# Side-chain replacements in a minibinder against a HEAT repeat protein

Target, a HEAT repeat domain-containing protein from Bacteroidota: MGILKKIFGKKAVVVEKTTPKASEYLIDIDPNSDSLSKAFKDFYQNHFINAYGLSRNEVDTYFFDSMSENDKEIAKRLIRQNLRLRQSHLFKAAGILKDKEALPILYDQLNTNTDLSWLLVIGQAIWRINGDDIYSKLLRQLKEHSSDTMREAHFDQIVDLKNKESIEMLFSYLSDKSRLVQSMAISKLNFLSAGKHEQKQRYDKEYFMSKKTDEKFKNDLLVNLRKII

Starting minibinder, 81 residues: MLSEEELELMIVRVANKLPSSIGGFYEKARKEAEKLARKMIKNGYSEEKLEKFAEELKRYGGYRSAADVLVFLYKEEKEKQ

Structure prediction before any mutation:
Amino acid sequence: MGILKKIFGKKAVVVEKTTPKASEYLIDIDPNSDSLSKAFKDFYQNHFINAYGLSRNEVDTYFFDSMSENDKEIAKRLIRQNLRLRQSHLFKAAGILKDKEALPILYDQLNTNTDLSWLLVIGQAIWRINGDDIYSKLLRQLKEHSSDTMREAHFDQIVDLKNKESIEMLFSYLSDKSRLVQSMAISKLNFLSAGKHEQKQRYDKEYFMSKKTDEKFKNDLLVNLRKII
Amino acid sequence: MLSEEELELMIVRVANKLPSSIGGFYEKARKEAEKLARKMIKNGYSEEKLEKFAEELKRYGGYRSAADVLVFLYKEEKEKQ
Repeated sequence: MGILKKIFGKKAVVVEKTTPKASEYLIDIDPNSDSLSKAFKDFYQNHFINAYGLSRNEVDTYFFDSMSENDKEIAKRLIRQNLRLRQSHLFKAAGILKDKEALPILYDQLNTNTDLSWLLVIGQAIWRINGDDIYSKLLRQLKEHSSDTMREAHFDQIVDLKNKESIEMLFSYLSDKSRLVQSMAISKLNFLSAGKHEQKQRYDKEYFMSKKTDEKFKNDLLVNLRKII
Repeated sequence: MLSEEELELMIVRVANKLPSSIGGFYEKARKEAEKLARKMIKNGYSEEKLEKFAEELKRYGGYRSAADVLVFLYKEEKEKQ
């Protein structure tokens, strides 16, 4: 318990894992300018200088919540200028900031990629900006993917749709060939069933299978899904 | 023999490597998670401790699925023994 507070507290001792030789960011601002907020400087440090966190699935968003609108516009431009480098954290950030000016670049990247996991990252960014249903189509393709690693690696993206299809897909995964994928679905369904935030794994596969055609139960799960995320 | 704290630092380090959206990195990270499960068992880190730590880890953004994967892999390794 105490170790997580030490890791995630105010201390951000990040091992410089940046590979500047392999990554050439276009930086057309003075990142130390007094006109930029601390939130912007923290964002810049985290995403352009200190690349260790850049390998994570999640982009920290607390910086954006603290930025002025002017700083957000500068961040959007900086991100757009570097989307060509195909960095997942930049695609995700463009989506989170809802940068409509990134859309031409994102669609170009979508049309020139063949790797489903990259297509899902790019598609999620587009969907966050404009709701394009290509993302849900890509998630349905994922369900048919032969690799259980691929199906399980993108499980949170299914939940992120926050619609009835999210719930239906979770139920469909209860009968997946992979025990890991089944376990992920059971875990998500338990989390949503609690509606709270401390739910243990109370219900098993058979319980949820008995609810597969219970539309009221599934609608209650959807209500809970939309409250949490 | 590794301490509880050392094992828990390794859990977070591996959880950071279980990205849901990056191609081939997930395969390598999954192999590291399997090794960590064996190491946890070897050092007497119990299933109950892992489940409690995993629940607390989920309170930090980006770790929900990684925590679930780690608990699953631990249980799979335990069954093999």

The site on the target included a nonpolar N-terminal stretch (I3, L4, I7, F8), a helix carrying T149, E152, A153 and D156, and a helical surface from R179 to K188. All structures and binding changes came from computational modelling, not measurement. Each design was made from the best one so far, called the parent, and compared with it.

## Y63H

Binder Y63, in a loop, lay against target F8. It seemed that Y63H was inconsequential for predicted binding, and the parent was kept. Histidine also met F8, suggesting that either ring could serve.

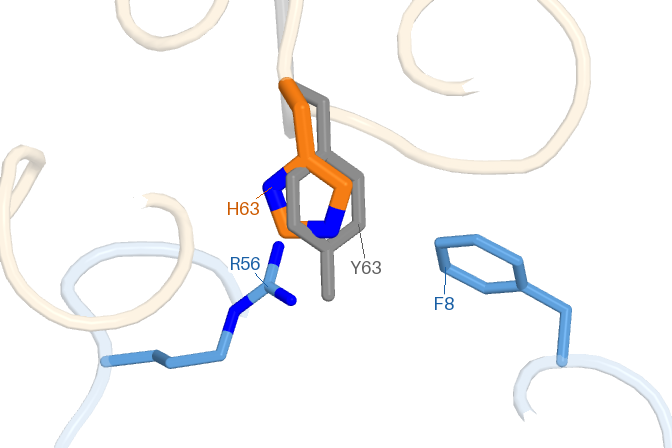
Y63H near target F8 and R56, with the old side chain gray, the new one orange and target residues blue. These views use one predicted model apiece and draw its polar contacts as dashes; some don't hold up in repeat predictions, and the text doesn't count them.

## S20T+D68L

Binder S20, in helix 1, hydrogen-bonded to the backbone of target A153, while D68, in helix 4, touched target M184 and hydrogen-bonded to S187. The replacements severely compromised predicted affinity and were dropped. No reliable pose emerged, so neither could be singled out.

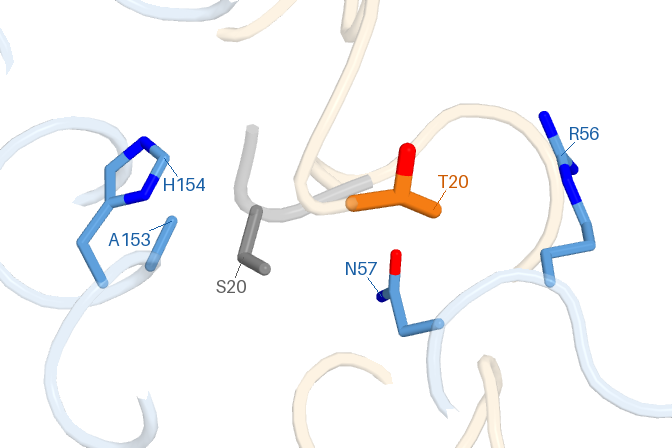
S20T near target R56, N57, A153 and H154.

## Y26T+R30E

In binder helix 2, Y26 rested on target T149, and R30 hydrogen-bonded to T149 and formed a salt bridge with target D148. The variant greatly reduced predicted binding and was discarded. Its placement was uncertain, but losing a ring and reversing a charge near an acidic surface could both have hurt.

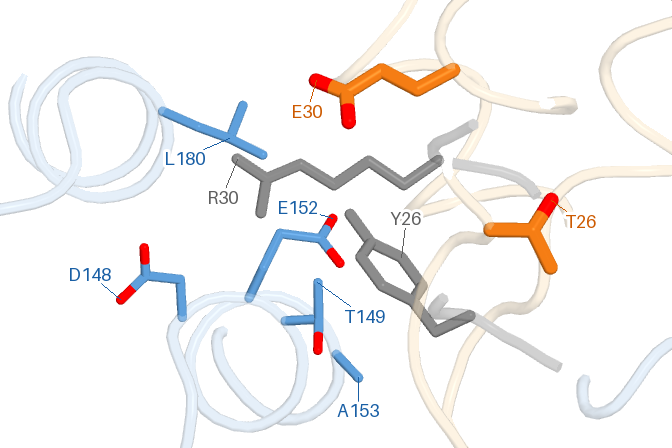
Y26T+R30E near target D148, T149 and E152.

## Y26S+F72L

Binder Y26 touched target T149, and F72, in helix 4, lay across target R179, L180 and S183. This pair left predicted affinity far lower, and the parent stood. The complex could not be modelled with confidence. Both side chains shrank, possibly giving up packing on separate target helices.

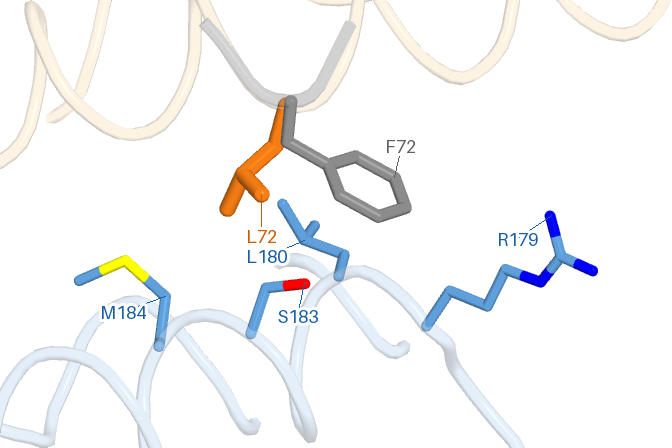
F72L near target R179, L180, S183 and M184.

## Y26R

Here binder Y26, the neighbor of target T149, was replaced alone. Predicted affinity improved, and this design became the parent. Arginine lay along target T149 and A153, hydrogen-bonded to the T149 backbone and formed a salt bridge with E152. Its long stem and positive tip probably suited this partly acidic patch.

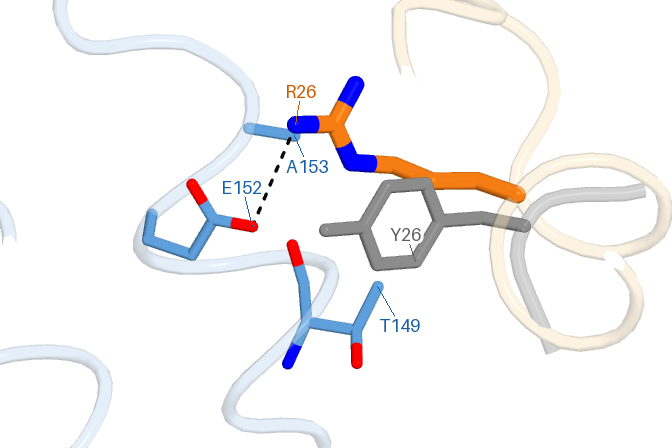
Y26R near target T149, E152 and A153.

## D68L

Binder D68 touched target M184 and hydrogen-bonded to S187. Next to the parent, the D68L variant was predicted to bind worse, and it was set aside. Leucine reached S187 but could not hydrogen-bond through its side chain, a plausible cost. Binder R26 also lost its bond to the target T149 backbone.

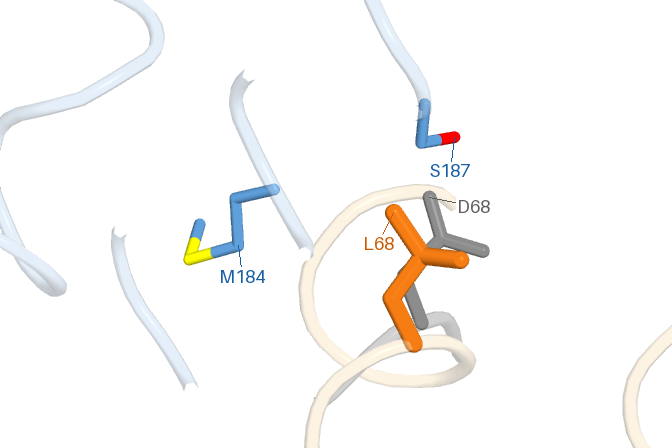
D68L near target M184 and S187.

## R30S+D68S

Binder R30 engaged target D148 and T149, and binder D68 engaged target M184 and S187. Placed in the parent, the serines were strongly unfavorable to predicted binding and were not kept. No dependable pose was found. Short, neutral side chains may have been unable to sustain those contacts.

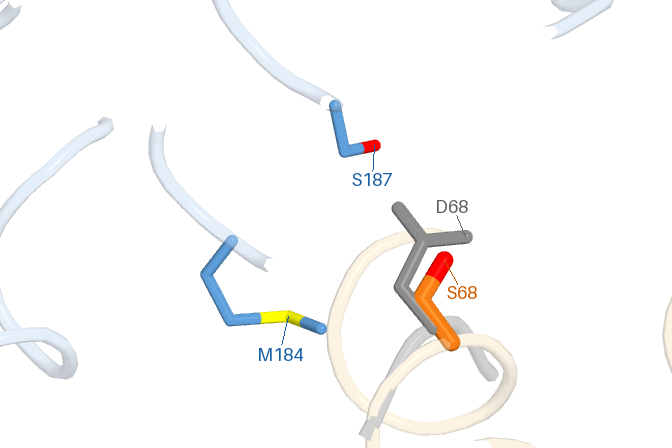
D68S near target M184 and S187.

## S21Q+F25M

Binder S21, in a loop, hydrogen-bonded to target K92, while F25, in helix 2, had no consistent target partner. The replacements spared predicted affinity, and the parent stayed. Q21 kept that bond, added one to target Q157 and touched V121 and H154, whereas M25 remained unengaged. Binder R26 lost its bond to the target T149 backbone, perhaps offsetting the additions.

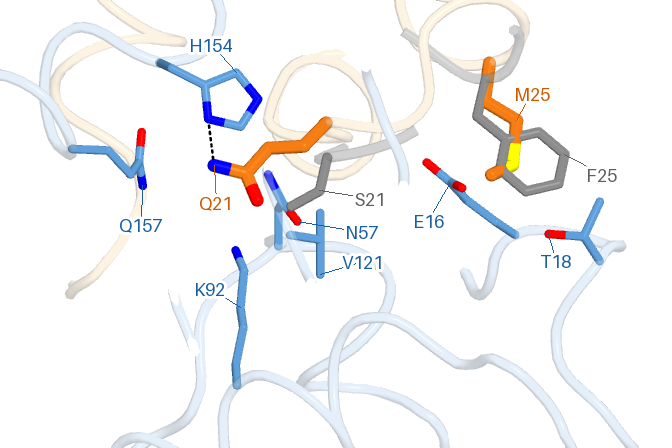
S21Q+F25M near target K92, V121, H154 and Q157.

## R26Y+R64I

Binder R26 engaged target T149, E152 and A153, and R64, in helix 4, leaned on target F191. The variant improved predicted binding and became the parent. The restored Y26 covered the same patch and hydrogen-bonded to E152, while I64 still met F191.

This design differed from the start only by R64I, which therefore accounted for its advantage over the start. Binder R64 had originally sat near target K188, so a neutral side chain may have relieved repulsion.

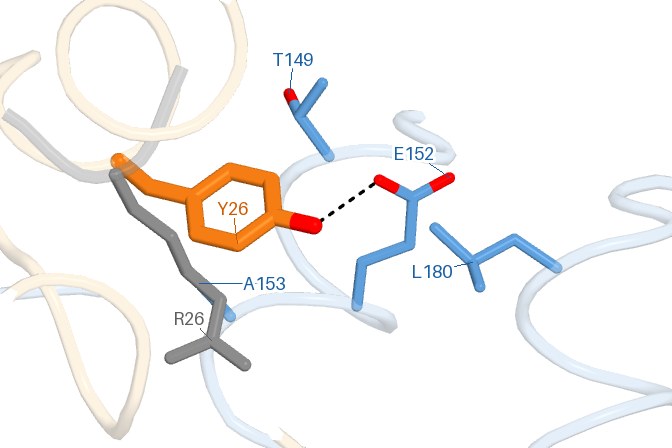
R26Y near target T149, E152, A153 and L180.

## F25R+Y26Q

Binder F25 had no lasting target contact, while Y26 spanned target T149, E152 and A153. The pair left computed affinity much lower and was rejected. With no trustworthy pose, lost ring packing and the new charge remained possible causes.

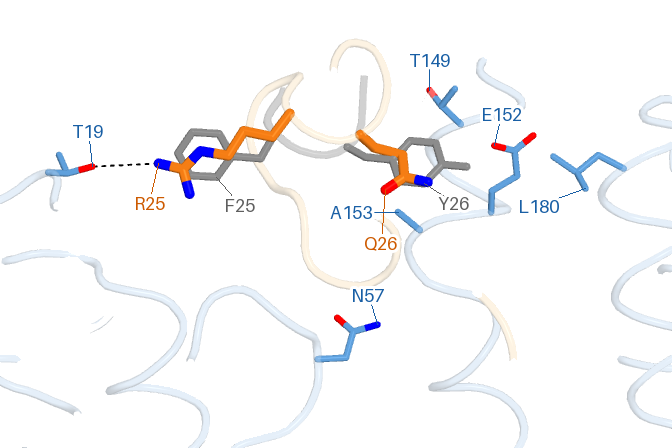
F25R+Y26Q near target N57, T149, E152 and A153.

## K17F+R59W

Binder K17, in helix 1, grazed target S55, and R59, in helix 3, had no regular target partner. Predicted affinity was diminished, so the parent remained. F17 settled against S55, W59 found no stable contact, and binder E76 gained a salt bridge with target R179. These contacts did not explain the decline.

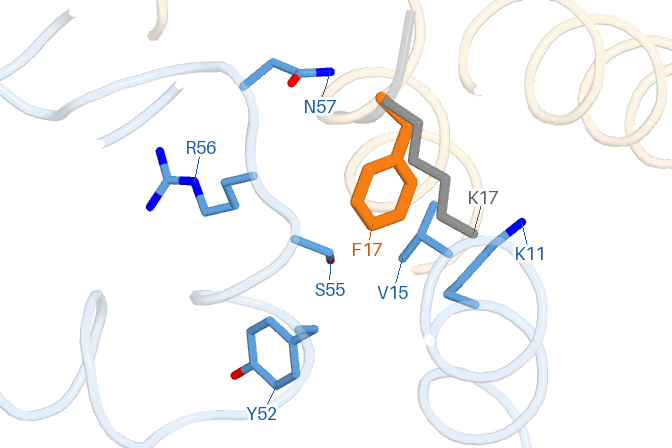
K17F near target Y52, S55, R56 and N57.

## D68N

In this parent, binder D68 hydrogen-bonded to target S187. The D68N variant was predicted to bind far worse and was dropped. It could not be placed reliably. Asparagine resembles aspartate in size and can hydrogen-bond, so the negative charge probably mattered, perhaps because target K188 was close.

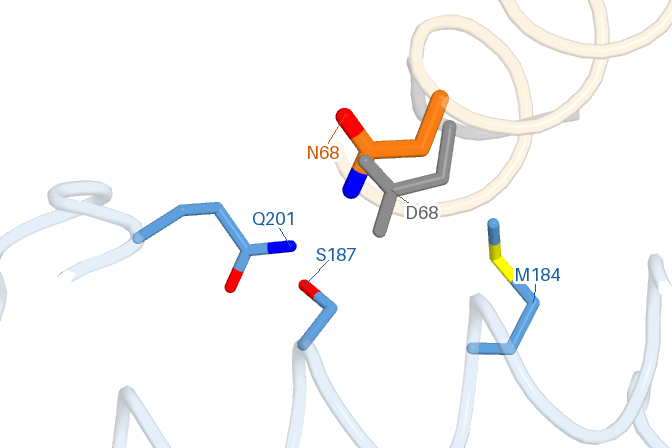
D68N near target M184, S187 and Q201.

## Y26R+S65D

Binder Y26 covered target T149, E152 and A153, and S65, in helix 4, hydrogen-bonded to target D156. The pair was unfavorable to modelled binding and was not adopted. The pose shifted, with R26 again pairing with E152. D65 touched target M184 and formed a salt bridge with K188, but sat near the negative D156. Since arginine had helped in an earlier background, repulsion at position 65 was the likelier cause.

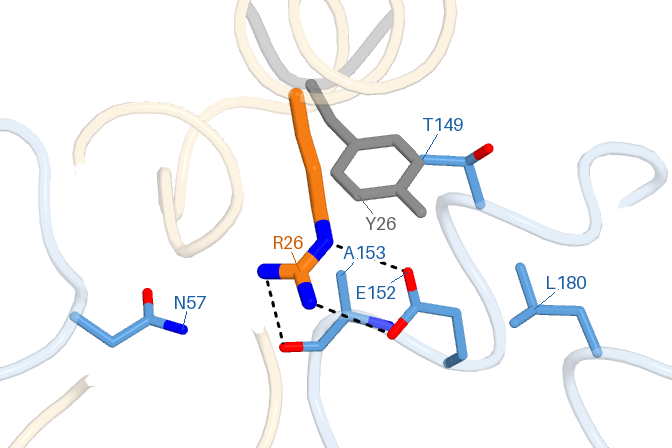
Y26R near target T149, E152, A153 and L180.

## Y26N

Binder Y26 lay over target T149, E152 and A153, with a hydrogen bond to E152. Y26N sharply compromised predicted affinity, and tyrosine stayed. No convincing pose resulted. Asparagine was probably too short to span a patch that both tyrosine and arginine could cover.

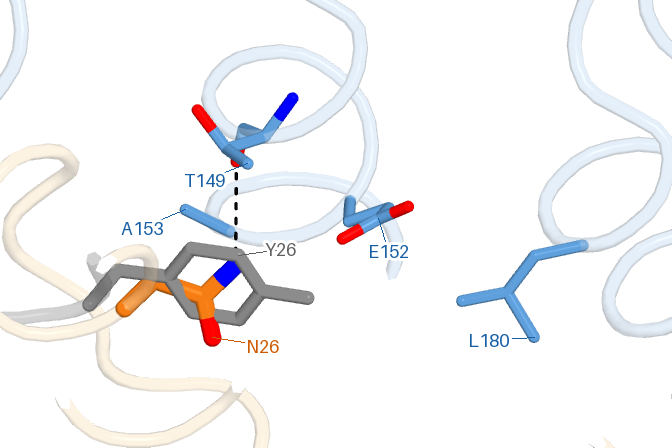
Y26N near target T149, E152 and A153.

## E8Y+F53Y

Binder E8, in helix 1, only brushed target I3, while F53, in helix 3, rested on target I3 and L4. The variant did essentially nothing to predicted binding and was not carried forward. Y8 spread over target I3, L4 and I7, but Y53 lost steady contact, suggesting a trade of one packing interaction for another.

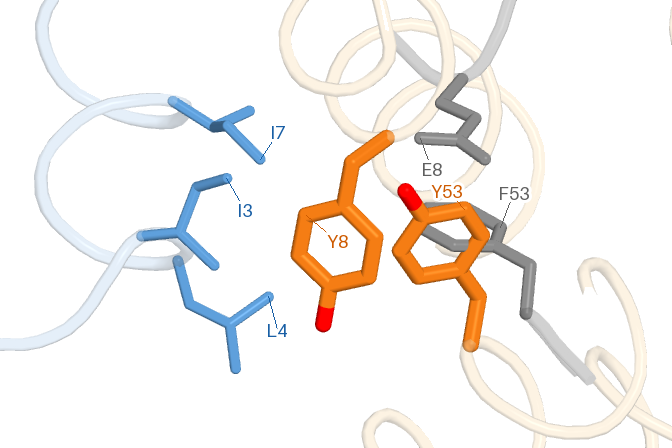
E8Y+F53Y near target I3, L4 and I7.

## N16D+Y26W

Binder N16, in helix 1, skimmed target R56 and N57, while Y26 occupied the patch around target E152. The replacements left expected affinity lower, and the parent was retained. D16 formed a salt bridge with R56, and W26 reproduced tyrosine's contacts. Binder I64 lost touch with target F191, but the cause of the decline was unclear.

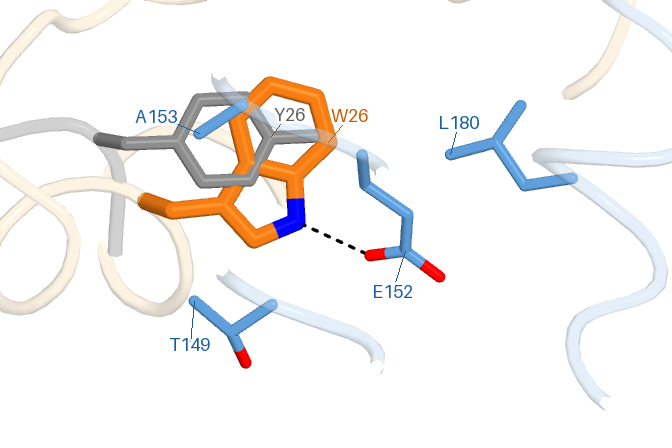
Y26W near target T149, E152, A153 and L180.

## P19A+R30M

In this parent, binder P19, in helix 1, touched target E58, and R30 formed a salt bridge with target E152. Predicted affinity improved, and both replacements were kept. A19 had no persistent target contact, while M30 nestled against target T149 and L180. The pose shifted, bringing binder E27 onto target M150, binder D68 onto target M184, and binder S65 into a hydrogen bond with target K188.

Methionine's flexible, nonpolar chain may have suited L180, and alanine generally fits a helix better than proline. Neither replacement was tested alone.

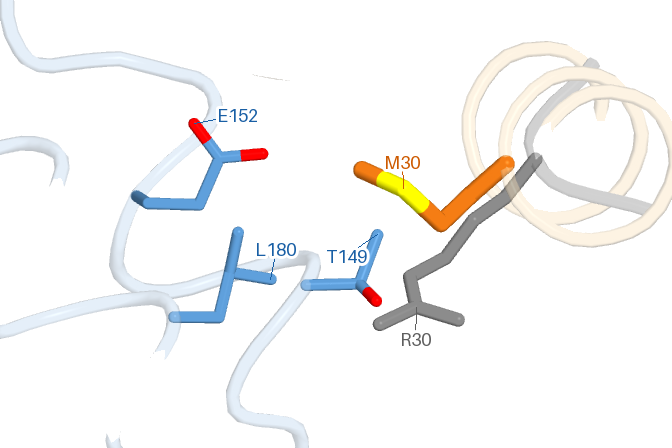
R30M near target T149, E152 and L180.

## What this target wants from a binder

The best design overall carried P19A+R30M+R64I and was predicted to bind far better than the start.

Its sequence: MLSEEELELMIVRVANKLASSIGGFYEKAMKEAEKLARKMIKNGYSEEKLEKFAEELKRYGGYISAADVLVFLYKEEKEKQ

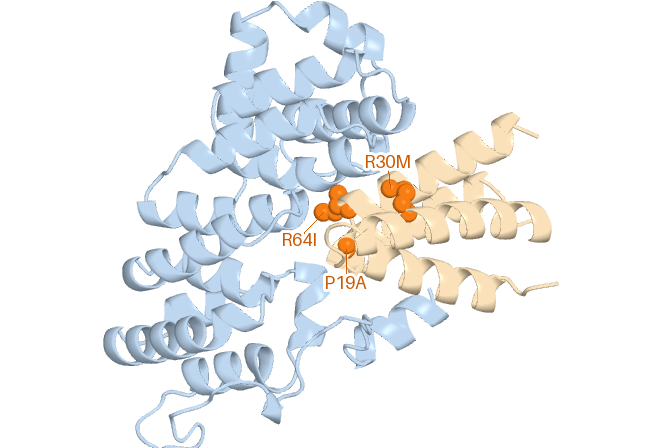
The final complex, with the target pale blue, the binder pale orange and the side chains of P19A+R30M+R64I as orange spheres.

On binder helix 2, the predictions favored tyrosine or arginine at position 26, long enough to cover target T149 and A153 and polar enough to engage E152. They also favored methionine at position 30, facing target L180, at least together with alanine at 19.

On binder helix 4, they favored isoleucine over arginine at 64, and aspartate at 68 beside target S187. The best design also kept the small, hydrogen-bonding S65 between target D156 and K188, the F72 ring on target L180, and E76 paired with target R179. Binder V12, F53, Y60 and Y63 covered the target's nonpolar N-terminal stretch.

The predictions argued against short polar side chains at binder position 26, against removing the charge at 68 and, less certainly, against an acid at 65. Additional contacts did not by themselves ensure better predicted binding.